# A nanobody against a 2'-5' RNA ligase superfamily protein

The nanobody covered a patch of helix and loop on its target, a 2'-5' RNA ligase superfamily protein from *Sphingobacterium*. A helical stretch near the target's N-terminus offered acidic, polar and aliphatic side chains, while a helix near the C-terminus and the loop following it completed the surface. All structures and changes in binding described here were computed, and none was measured.

Target sequence: MKKYSMVIYPYTLVKEIMQIKQELKALVGWYHSVHAEAHFTICEFFADEDDLLQIKEEVTNLITKWRKQIIRFESFDSYEGGAFYLKPDEPSNIYLEELFKSIGYKVKAIIPNAYVCTSPHLSIGRKLDKNKLSIAKKTFTSYASSFLCDGVVLREFNPNKRQYELKECIKF

Starting nanobody: QVQLVESGGGLVQAGGSLRLSCAASGFTSGNRHNAWYRQAPGKEREWVAAIGGDDDIMKYADSVKGRFTISRDNAKNTVYLQMNSLKPEDTAVYYCYVRSKRLYWGQGTQVTVSA

A model of the two together, with the target as the first chain:
Amino acid sequence: MKKYSMVIYPYTLVKEIMQIKQELKALVGWYHSVHAEAHFTICEFFADEDDLLQIKEEVTNLITKWRKQIIRFESFDSYEGGAFYLKPDEPSNIYLEELFKSIGYKVKAIIPNAYVCTSPHLSIGRKLDKNKLSIAKKTFTSYASSFLCDGVVLREFNPNKRQYELKECIKF
Amino acid sequence: QVQLVESGGGLVQAGGSLRLSCAASGFTSGNRHNAWYRQAPGKEREWVAAIGGDDDIMKYADSVKGRFTISRDNAKNTVYLQMNSLKPEDTAVYYCYVRSKRLYWGQGTQVTVSA
């Protein structure tokens, strides 16, 4: 049994979003996810080799015909529990919700206890205490950028490094 | 079109002072977060100072605290970095950074501090 995730990387924005993360670190110090590469998490699950191969086949068959779409950001958002993230605009959110739901159904048919994200978001930081979150909310209000969503990345968790590593890219 | 123009760099003796300016133009809306970064040869770009948000909260890297002062004049759309008690280790290209809806970098200005 190994741990996997499926994500979307905003490749053309990764350096820019990582700069935003480093800017927040300069203001508030270290926080959870500060070094995490920018991405949208679709799902996370544990699978053996046979289940993983079946998941890859089902998801690939689903998404190789998926319509590519430009994803646009307009603002940041937050939750009281300390999450700070980029929010897609409404058309982009609708598109991502449909994609996530469709992939999630395929994955859960094989791994019923898989985590599937139902609210697409690009995390900047997690578990920010109230002071750090207040500074983040005051400092980061708007953001106007976009990227082309044209694929999904499968990652495998490396427990020795405590990091996900790229395993395969599945293009639309 | 957004433009950031840095000025005020140059050669100075250790212990001396320089004042960097970054004039910003082409922005369409109000609140900006401003910062200075620097990059020495063969090193990664590092944060130096920031002034941000509505309340002009100022922050400094430990290596420059007490020696450098960031400020801005919103009427002139200009941010400053006053650098006092300069050391040879402050030698670098200094970059103006502005964030509004997008992230913008200046082209950089060279600061060289001789022993």

Each trial altered the parent sequence, meaning the best design up to that point, and was compared with it.

## 1. Arg102→Phe

Arg102, in the nanobody's third complementarity-determining region (CDR3), grazed target Glu16 and Ala144. Its replacement was predicted to be deleterious and was dropped. The phenyl ring lay against Ala144, but the nanobody shifted: its Arg99 lost a hydrogen bond to the backbone of target Thr139, and its Leu103 left target Glu16 and Gln19. New contacts, including a salt bridge from Arg99 to Glu16, apparently did not compensate.

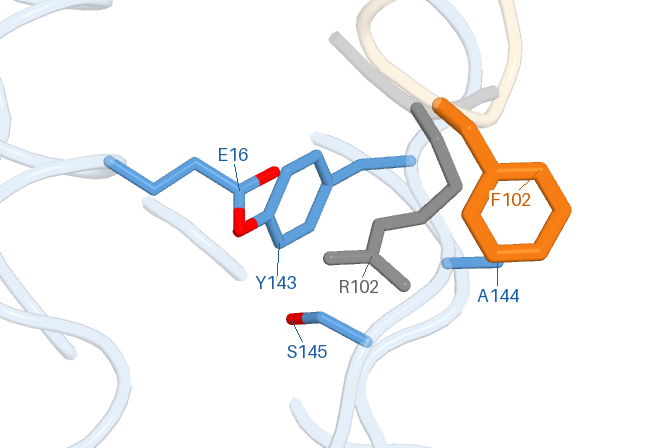
Arg102→Phe, with the old side chain in gray, the new one in orange, and target Glu16, Tyr143, Ala144 and Ser145 in blue. The close-ups each come from a single predicted structure, whose polar contacts are dashed; only those that persist from model to model count as bonds in the text.

## 2. Ser100→Thr + Lys101→Ala

In CDR3, Ser100 brushed target Ser142, while Lys101 rested on target Ala144 and shared a backbone-to-backbone hydrogen bond with it. The pair gave a predicted gain and entered the parent sequence.

Thr100 remained peripheral, whereas Ala101 kept the backbone bond and settled against target Ser142 and Tyr143. Nanobody His33 also left target Glu23 and Leu27 to bond with the Thr139 backbone. A short side chain at 101 may have fitted the target loop more closely, although neither change was tested alone.

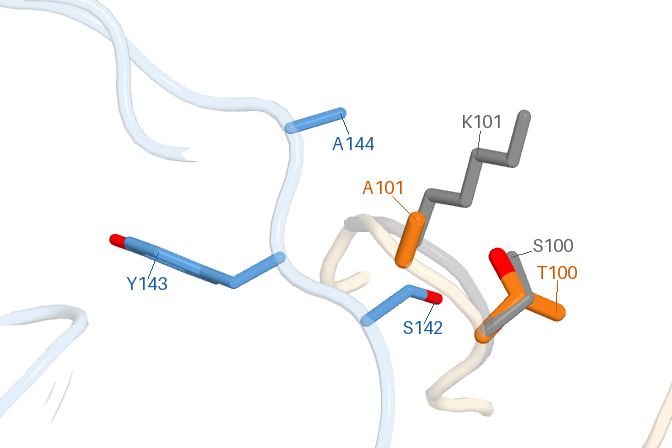
Ser100→Thr + Lys101→Ala beside target Ser142, Tyr143 and Ala144.

## 3. Asn31→Asp

Asn31, in CDR1, had no lasting contact with the target. The change was predicted to be neutral, and the parent sequence stood. Aspartate likewise found no partner, which probably explains why the added charge mattered little.

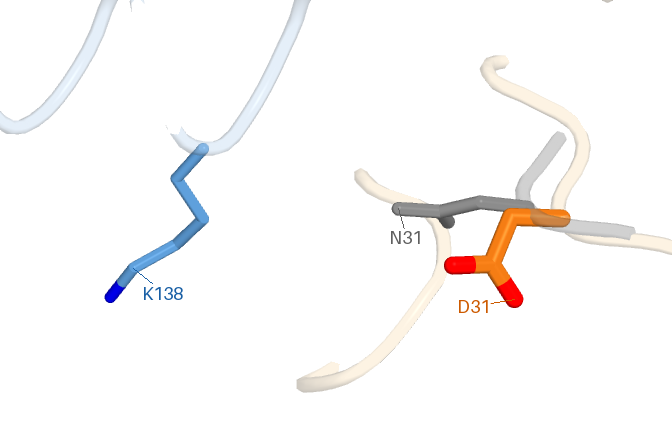
Asn31→Asp, shown with target Lys138.

## 4. His33→Asp + Tyr97→Phe

His33 of CDR1 lay against target Thr139 and bonded to its backbone. Tyr97 of CDR3 covered target Gln19 and Glu23, hydrogen-bonding to the latter. A large predicted loss ruled the pair out, and no binding arrangement could be modelled reliably. Phenylalanine lacks the hydroxyl that engaged Glu23, and aspartate would bring negative charge near that glutamate. Either could have contributed.

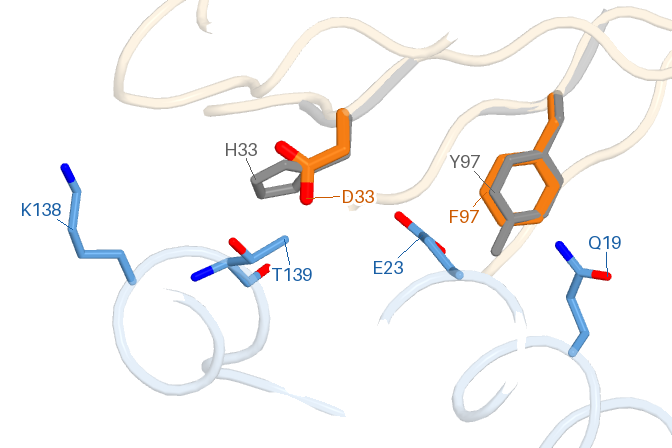
His33→Asp + Tyr97→Phe laid onto the earlier design's pose, with target Gln19, Glu23, Lys138 and Thr139.

## 5. His33→Asn + Asp55→Ser

Here the histidine on target Thr139 was replaced along with Asp55 of CDR2, which formed a salt bridge with target Lys138. The combination was predicted to be deleterious and was set aside. Asn33 preserved the backbone hydrogen bond but not the ring's packing, and Ser55 made no stable contact. The lost packing, the lost charge pair or both may have been responsible.

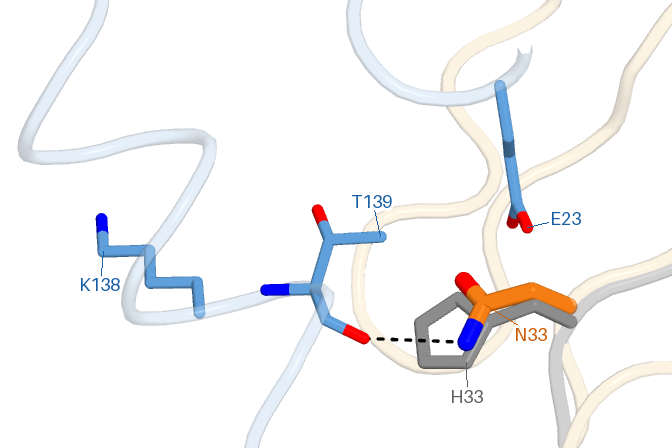
His33→Asn with target Glu23, Lys138 and Thr139.

## 6. Thr100→Leu + Ala101→Tyr

Thr100 only skimmed target Ser142, but Ala101 sat close against Ser142 and Tyr143, its backbone bonded to target Ala144. Enlarging both was predicted to be strongly deleterious, and neither change was kept. The model gave no dependable placement for the nanobody. The added bulk plausibly held CDR3 too far from the target loop for the backbones to pair.

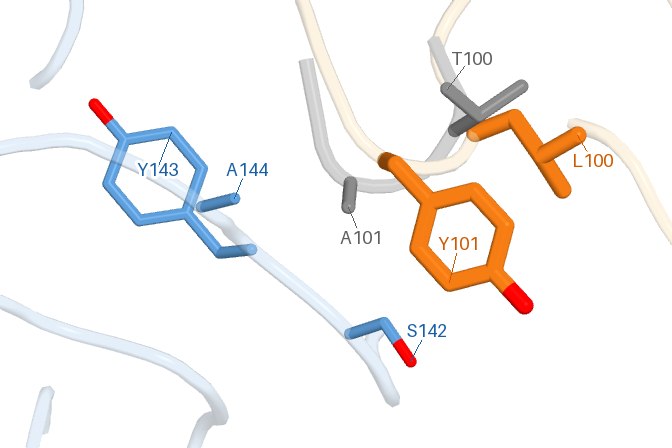
Thr100→Leu + Ala101→Tyr with target Ser142, Tyr143 and Ala144.

## 7. Asp55→Ala + Arg99→Thr

Asp55 paired with target Lys138. Arg99 of CDR3 formed a salt bridge with target Glu23, lay against it and Phe140, and bonded to the Thr139 backbone. The result was a predicted loss, so both original residues stayed.

The nanobody adopted a different pose, with Thr99 against target Gln69 and Ile70 and Ala55 unengaged. Threonine has neither the reach nor the charge of arginine, and the move suggested that Arg99 had helped to locate the nanobody on its site.

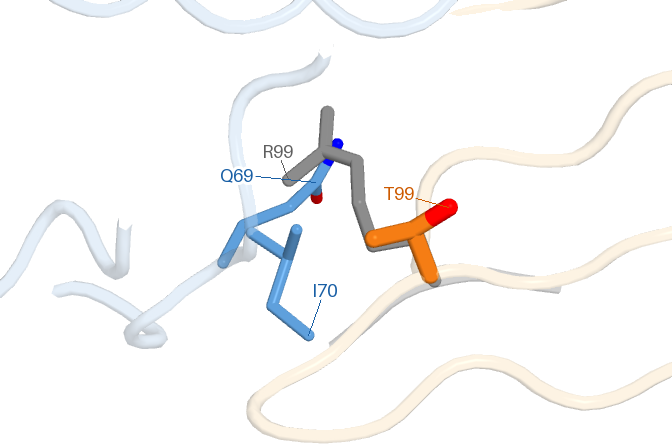
Arg99→Thr with target Gln69 and Ile70, the old binder laid onto the new pose.

## 8. His33→Ile + Leu103→Phe

His33 engaged target Thr139, and Leu103 of CDR3 nestled among target Glu16, Gln19, Ile20 and Tyr143. This variant was discarded after a large predicted loss.

Phe103 touched the same residues as leucine, and Ile33 met target Glu23, Thr139 and Phe140. However, neither Ile33 nor nanobody Arg99 bonded to the Thr139 backbone, and framework Trp105 lost contact with Gln19. Extra nonpolar contact seemed a poor exchange for those interactions, especially against a charged glutamate.

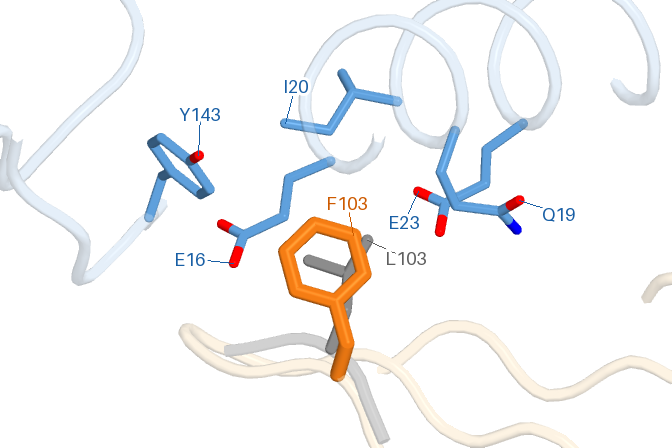
Leu103→Phe among target Glu16, Gln19, Ile20, Glu23 and Tyr143.

## 9. Arg102→Met + Leu103→Ile

Arg102 now leaned on target Ala144, while Leu103 spanned the N-terminal helix and Tyr143 of the target. Together the changes were predicted to be strongly deleterious and were not retained. No trustworthy pose emerged, so contacts could not show whether the missing charge, the altered branching or their combination was at fault.

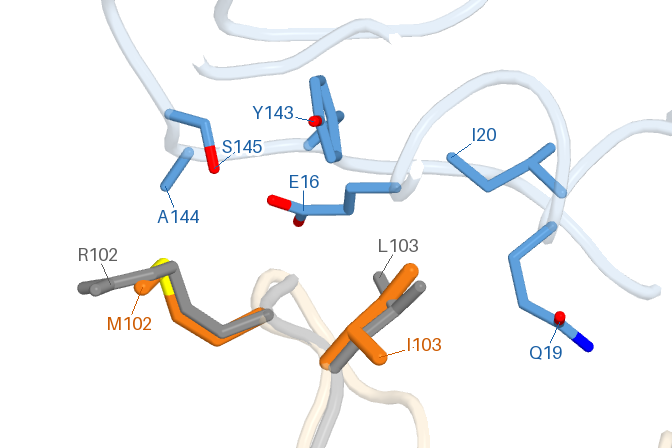
Arg102→Met + Leu103→Ile with target Glu16, Gln19, Ile20 and Tyr143 to Ser145.

## 10. Ala101→Trp

Ala101, tucked against target Ser142 and Tyr143 and bonded to the Ala144 backbone, was this time changed alone. The predicted loss was large, and alanine remained. The variant could not be positioned with confidence. As with the earlier tyrosine variant, the likely difficulty was a big ring where the two backbones approached closely.

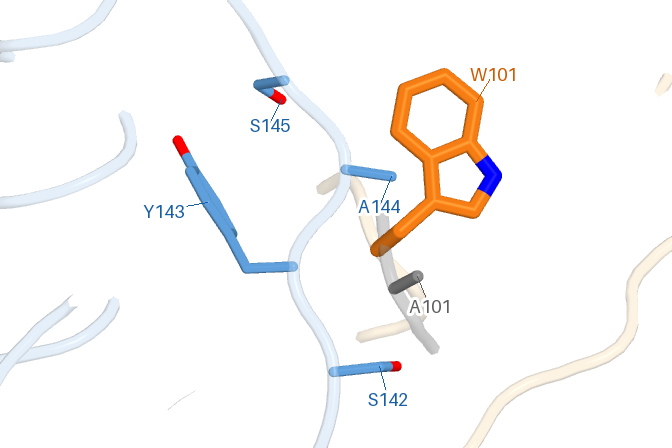
Ala101→Trp beside target Ser142, Tyr143, Ala144 and Ser145.

## 11. Asp55→Asn + Tyr97→Pro

Asp55 supplied the salt bridge to target Lys138, and Tyr97 contacted target Gln19 and Glu23. Replacing both was predicted to be neutral, leaving the parent sequence unchanged.

Neither new residue held on to the target, and the pose shifted. Nanobody His33 and Arg99 released the Thr139 backbone, but His33 gained a hydrogen bond to Glu23 and contact with target Leu27 and Phe140. This rearrangement may have offset the missing interactions.

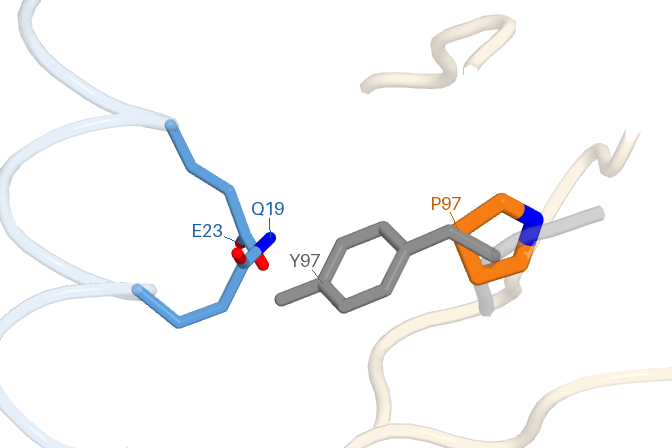
Tyr97→Pro with target Gln19 and Glu23.

## 12. Gly52→Thr

Gly52, in CDR2, made no persistent contact with the target. Threonine was predicted to be beneficial and was carried forward. Its side chain reached both target Leu27 and Thr139, probably filling space that glycine had left empty between the two helices.

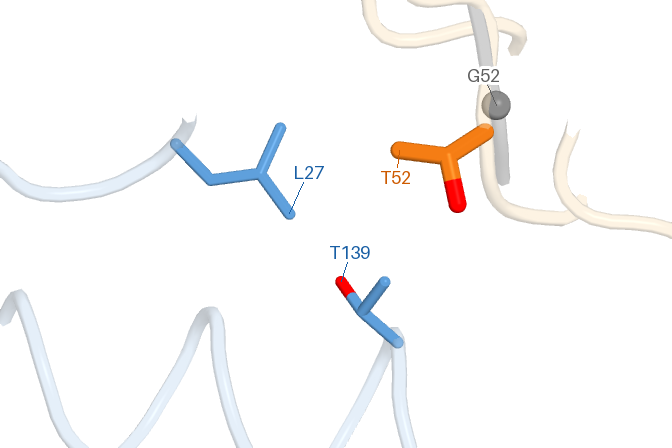
Gly52→Thr with target Leu27 and Thr139.

## 13. Asp55→Ser + Arg102→His

In the new parent sequence, Asp55 only grazed target Lys138, while Arg102 lay on target Ala144 and hydrogen-bonded to Ser145. The changes brought a large predicted loss and were rejected.

Ser55 had no partner, and His102 kept Ala144 but not Ser145. Despite some new contacts elsewhere, nanobody His33 and Arg99 both lost their bonds to the target Thr139 backbone. The long arginine may have helped hold CDR3 in register, though its role was not isolated here.

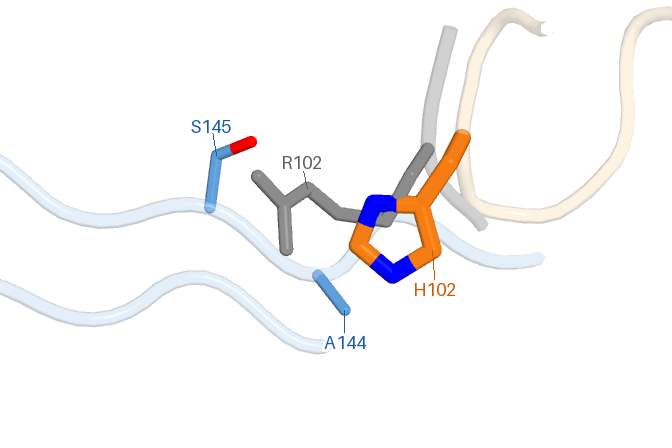
Arg102→His beside target Ala144 and Ser145.

## 14. Asn31→Asp + Met58→Ile

Neither Asn31 of CDR1 nor Met58 of CDR2 was in regular contact with the target. A predicted gain brought both changes into the parent sequence. The new residues were equally unengaged, so contacts did not explain the result. Asn31→Asp alone had been neutral, which hinted at an indirect effect of Ile58, but that trial used an earlier parent sequence.

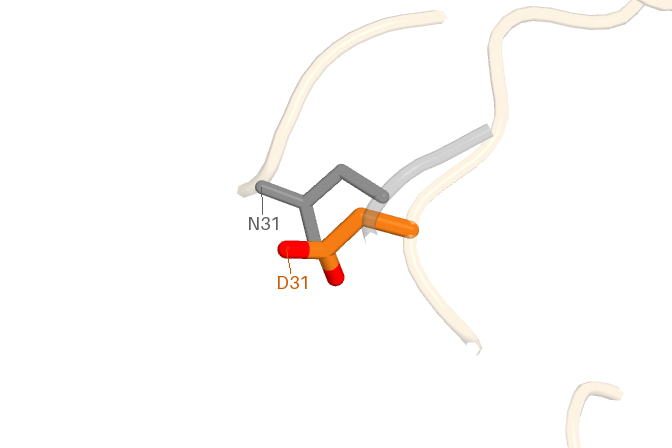
Asn31→Asp, with no target residue near enough to be drawn.

## 15. Gly53→Ala + Leu103→Ile

Gly53 of CDR2 lightly touched target Thr139, and Leu103 sat among target Glu16, Gln19, Ile20 and Tyr143. Predicted binding was essentially unchanged, and the pair was not adopted.

Ala53 made no lasting contact, while Ile103 kept the helix residues but lost Tyr143. Nanobody Asp56 took over the salt bridge to target Lys138 from Asp55. Isoleucine thus appeared tolerable at 103, casting suspicion on Arg102→Met in trial 9.

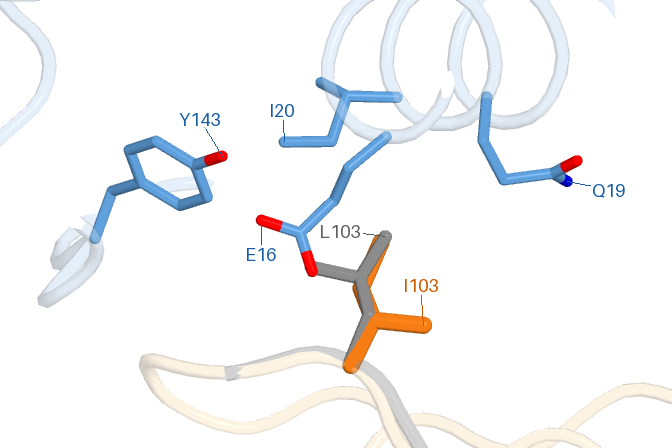
Leu103→Ile with target Glu16, Gln19, Ile20 and Tyr143.

## 16. Thr52→Ile + Thr100→Ile

Thr52 bridged target Leu27 and Thr139, and Thr100 lay at the edge of target Ser142. The double change was predicted to be strongly deleterious, so both threonines were kept. No reliable complex was obtained. Isoleucine replaces threonine's hydroxyl with an ethyl group, and one or both positions may have been too tight or too polar for it.

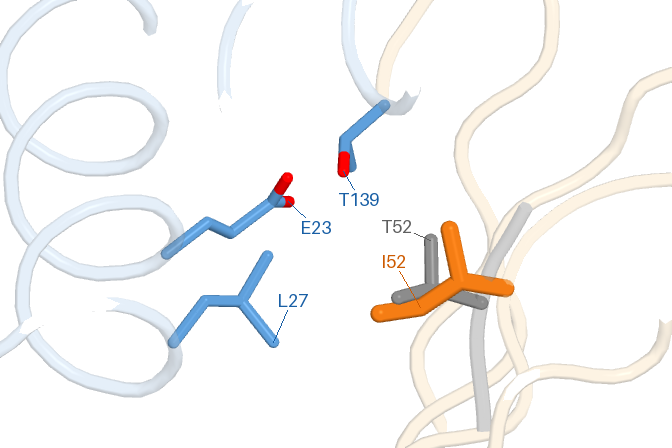
Thr52→Ile with target Glu23, Leu27 and Thr139.

## The final design and what the target favored

The best design came from trial 14. It carried Asn31→Asp + Gly52→Thr + Met58→Ile + Ser100→Thr + Lys101→Ala, with a large predicted gain over the start and a confidently modelled interface.

Final nanobody: QVQLVESGGGLVQAGGSLRLSCAASGFTSGDRHNAWYRQAPGKEREWVAAITGDDDIIKYADSVKGRFTISRDNAKNTVYLQMNSLKPEDTAVYYCYVRTARLYWGQGTQVTVSA

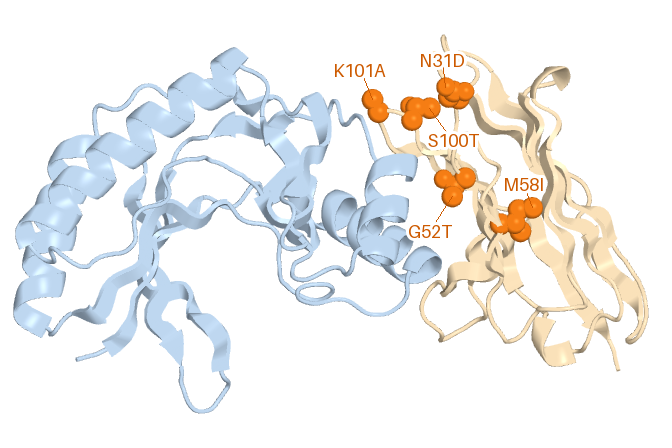
The final complex, with the target in pale blue, the nanobody in pale orange and the side chains that differ from the start as orange spheres.

The predictions favored an interface carried by CDR3. Its long, cationic Arg99 linked target Glu23 to the Thr139 backbone, its small Ala101 paired backbones with target Ala144, and its Arg102 reached target Ser145. Position 103 suited an aliphatic side chain, leucine or isoleucine, against target Glu16, Gln19 and Ile20.

Outside CDR3, the models preferred histidine at 33, able both to pack and to hydrogen-bond, and a compact threonine at 52 between target Leu27 and Thr139. Nanobody Tyr37, Trp47, Lys59 and Trp105 lined the target's N-terminal helix but were never varied. Nanobody Tyr97 and Asp55 added polar contacts, although one shifted pose did without both at no evident predicted cost.

The predictions argued against large aromatic residues at 101 and against replacing Arg102. On the weaker evidence of paired changes, they also discouraged replacing His33 or Arg99, or enlarging the threonines at 52 and 100.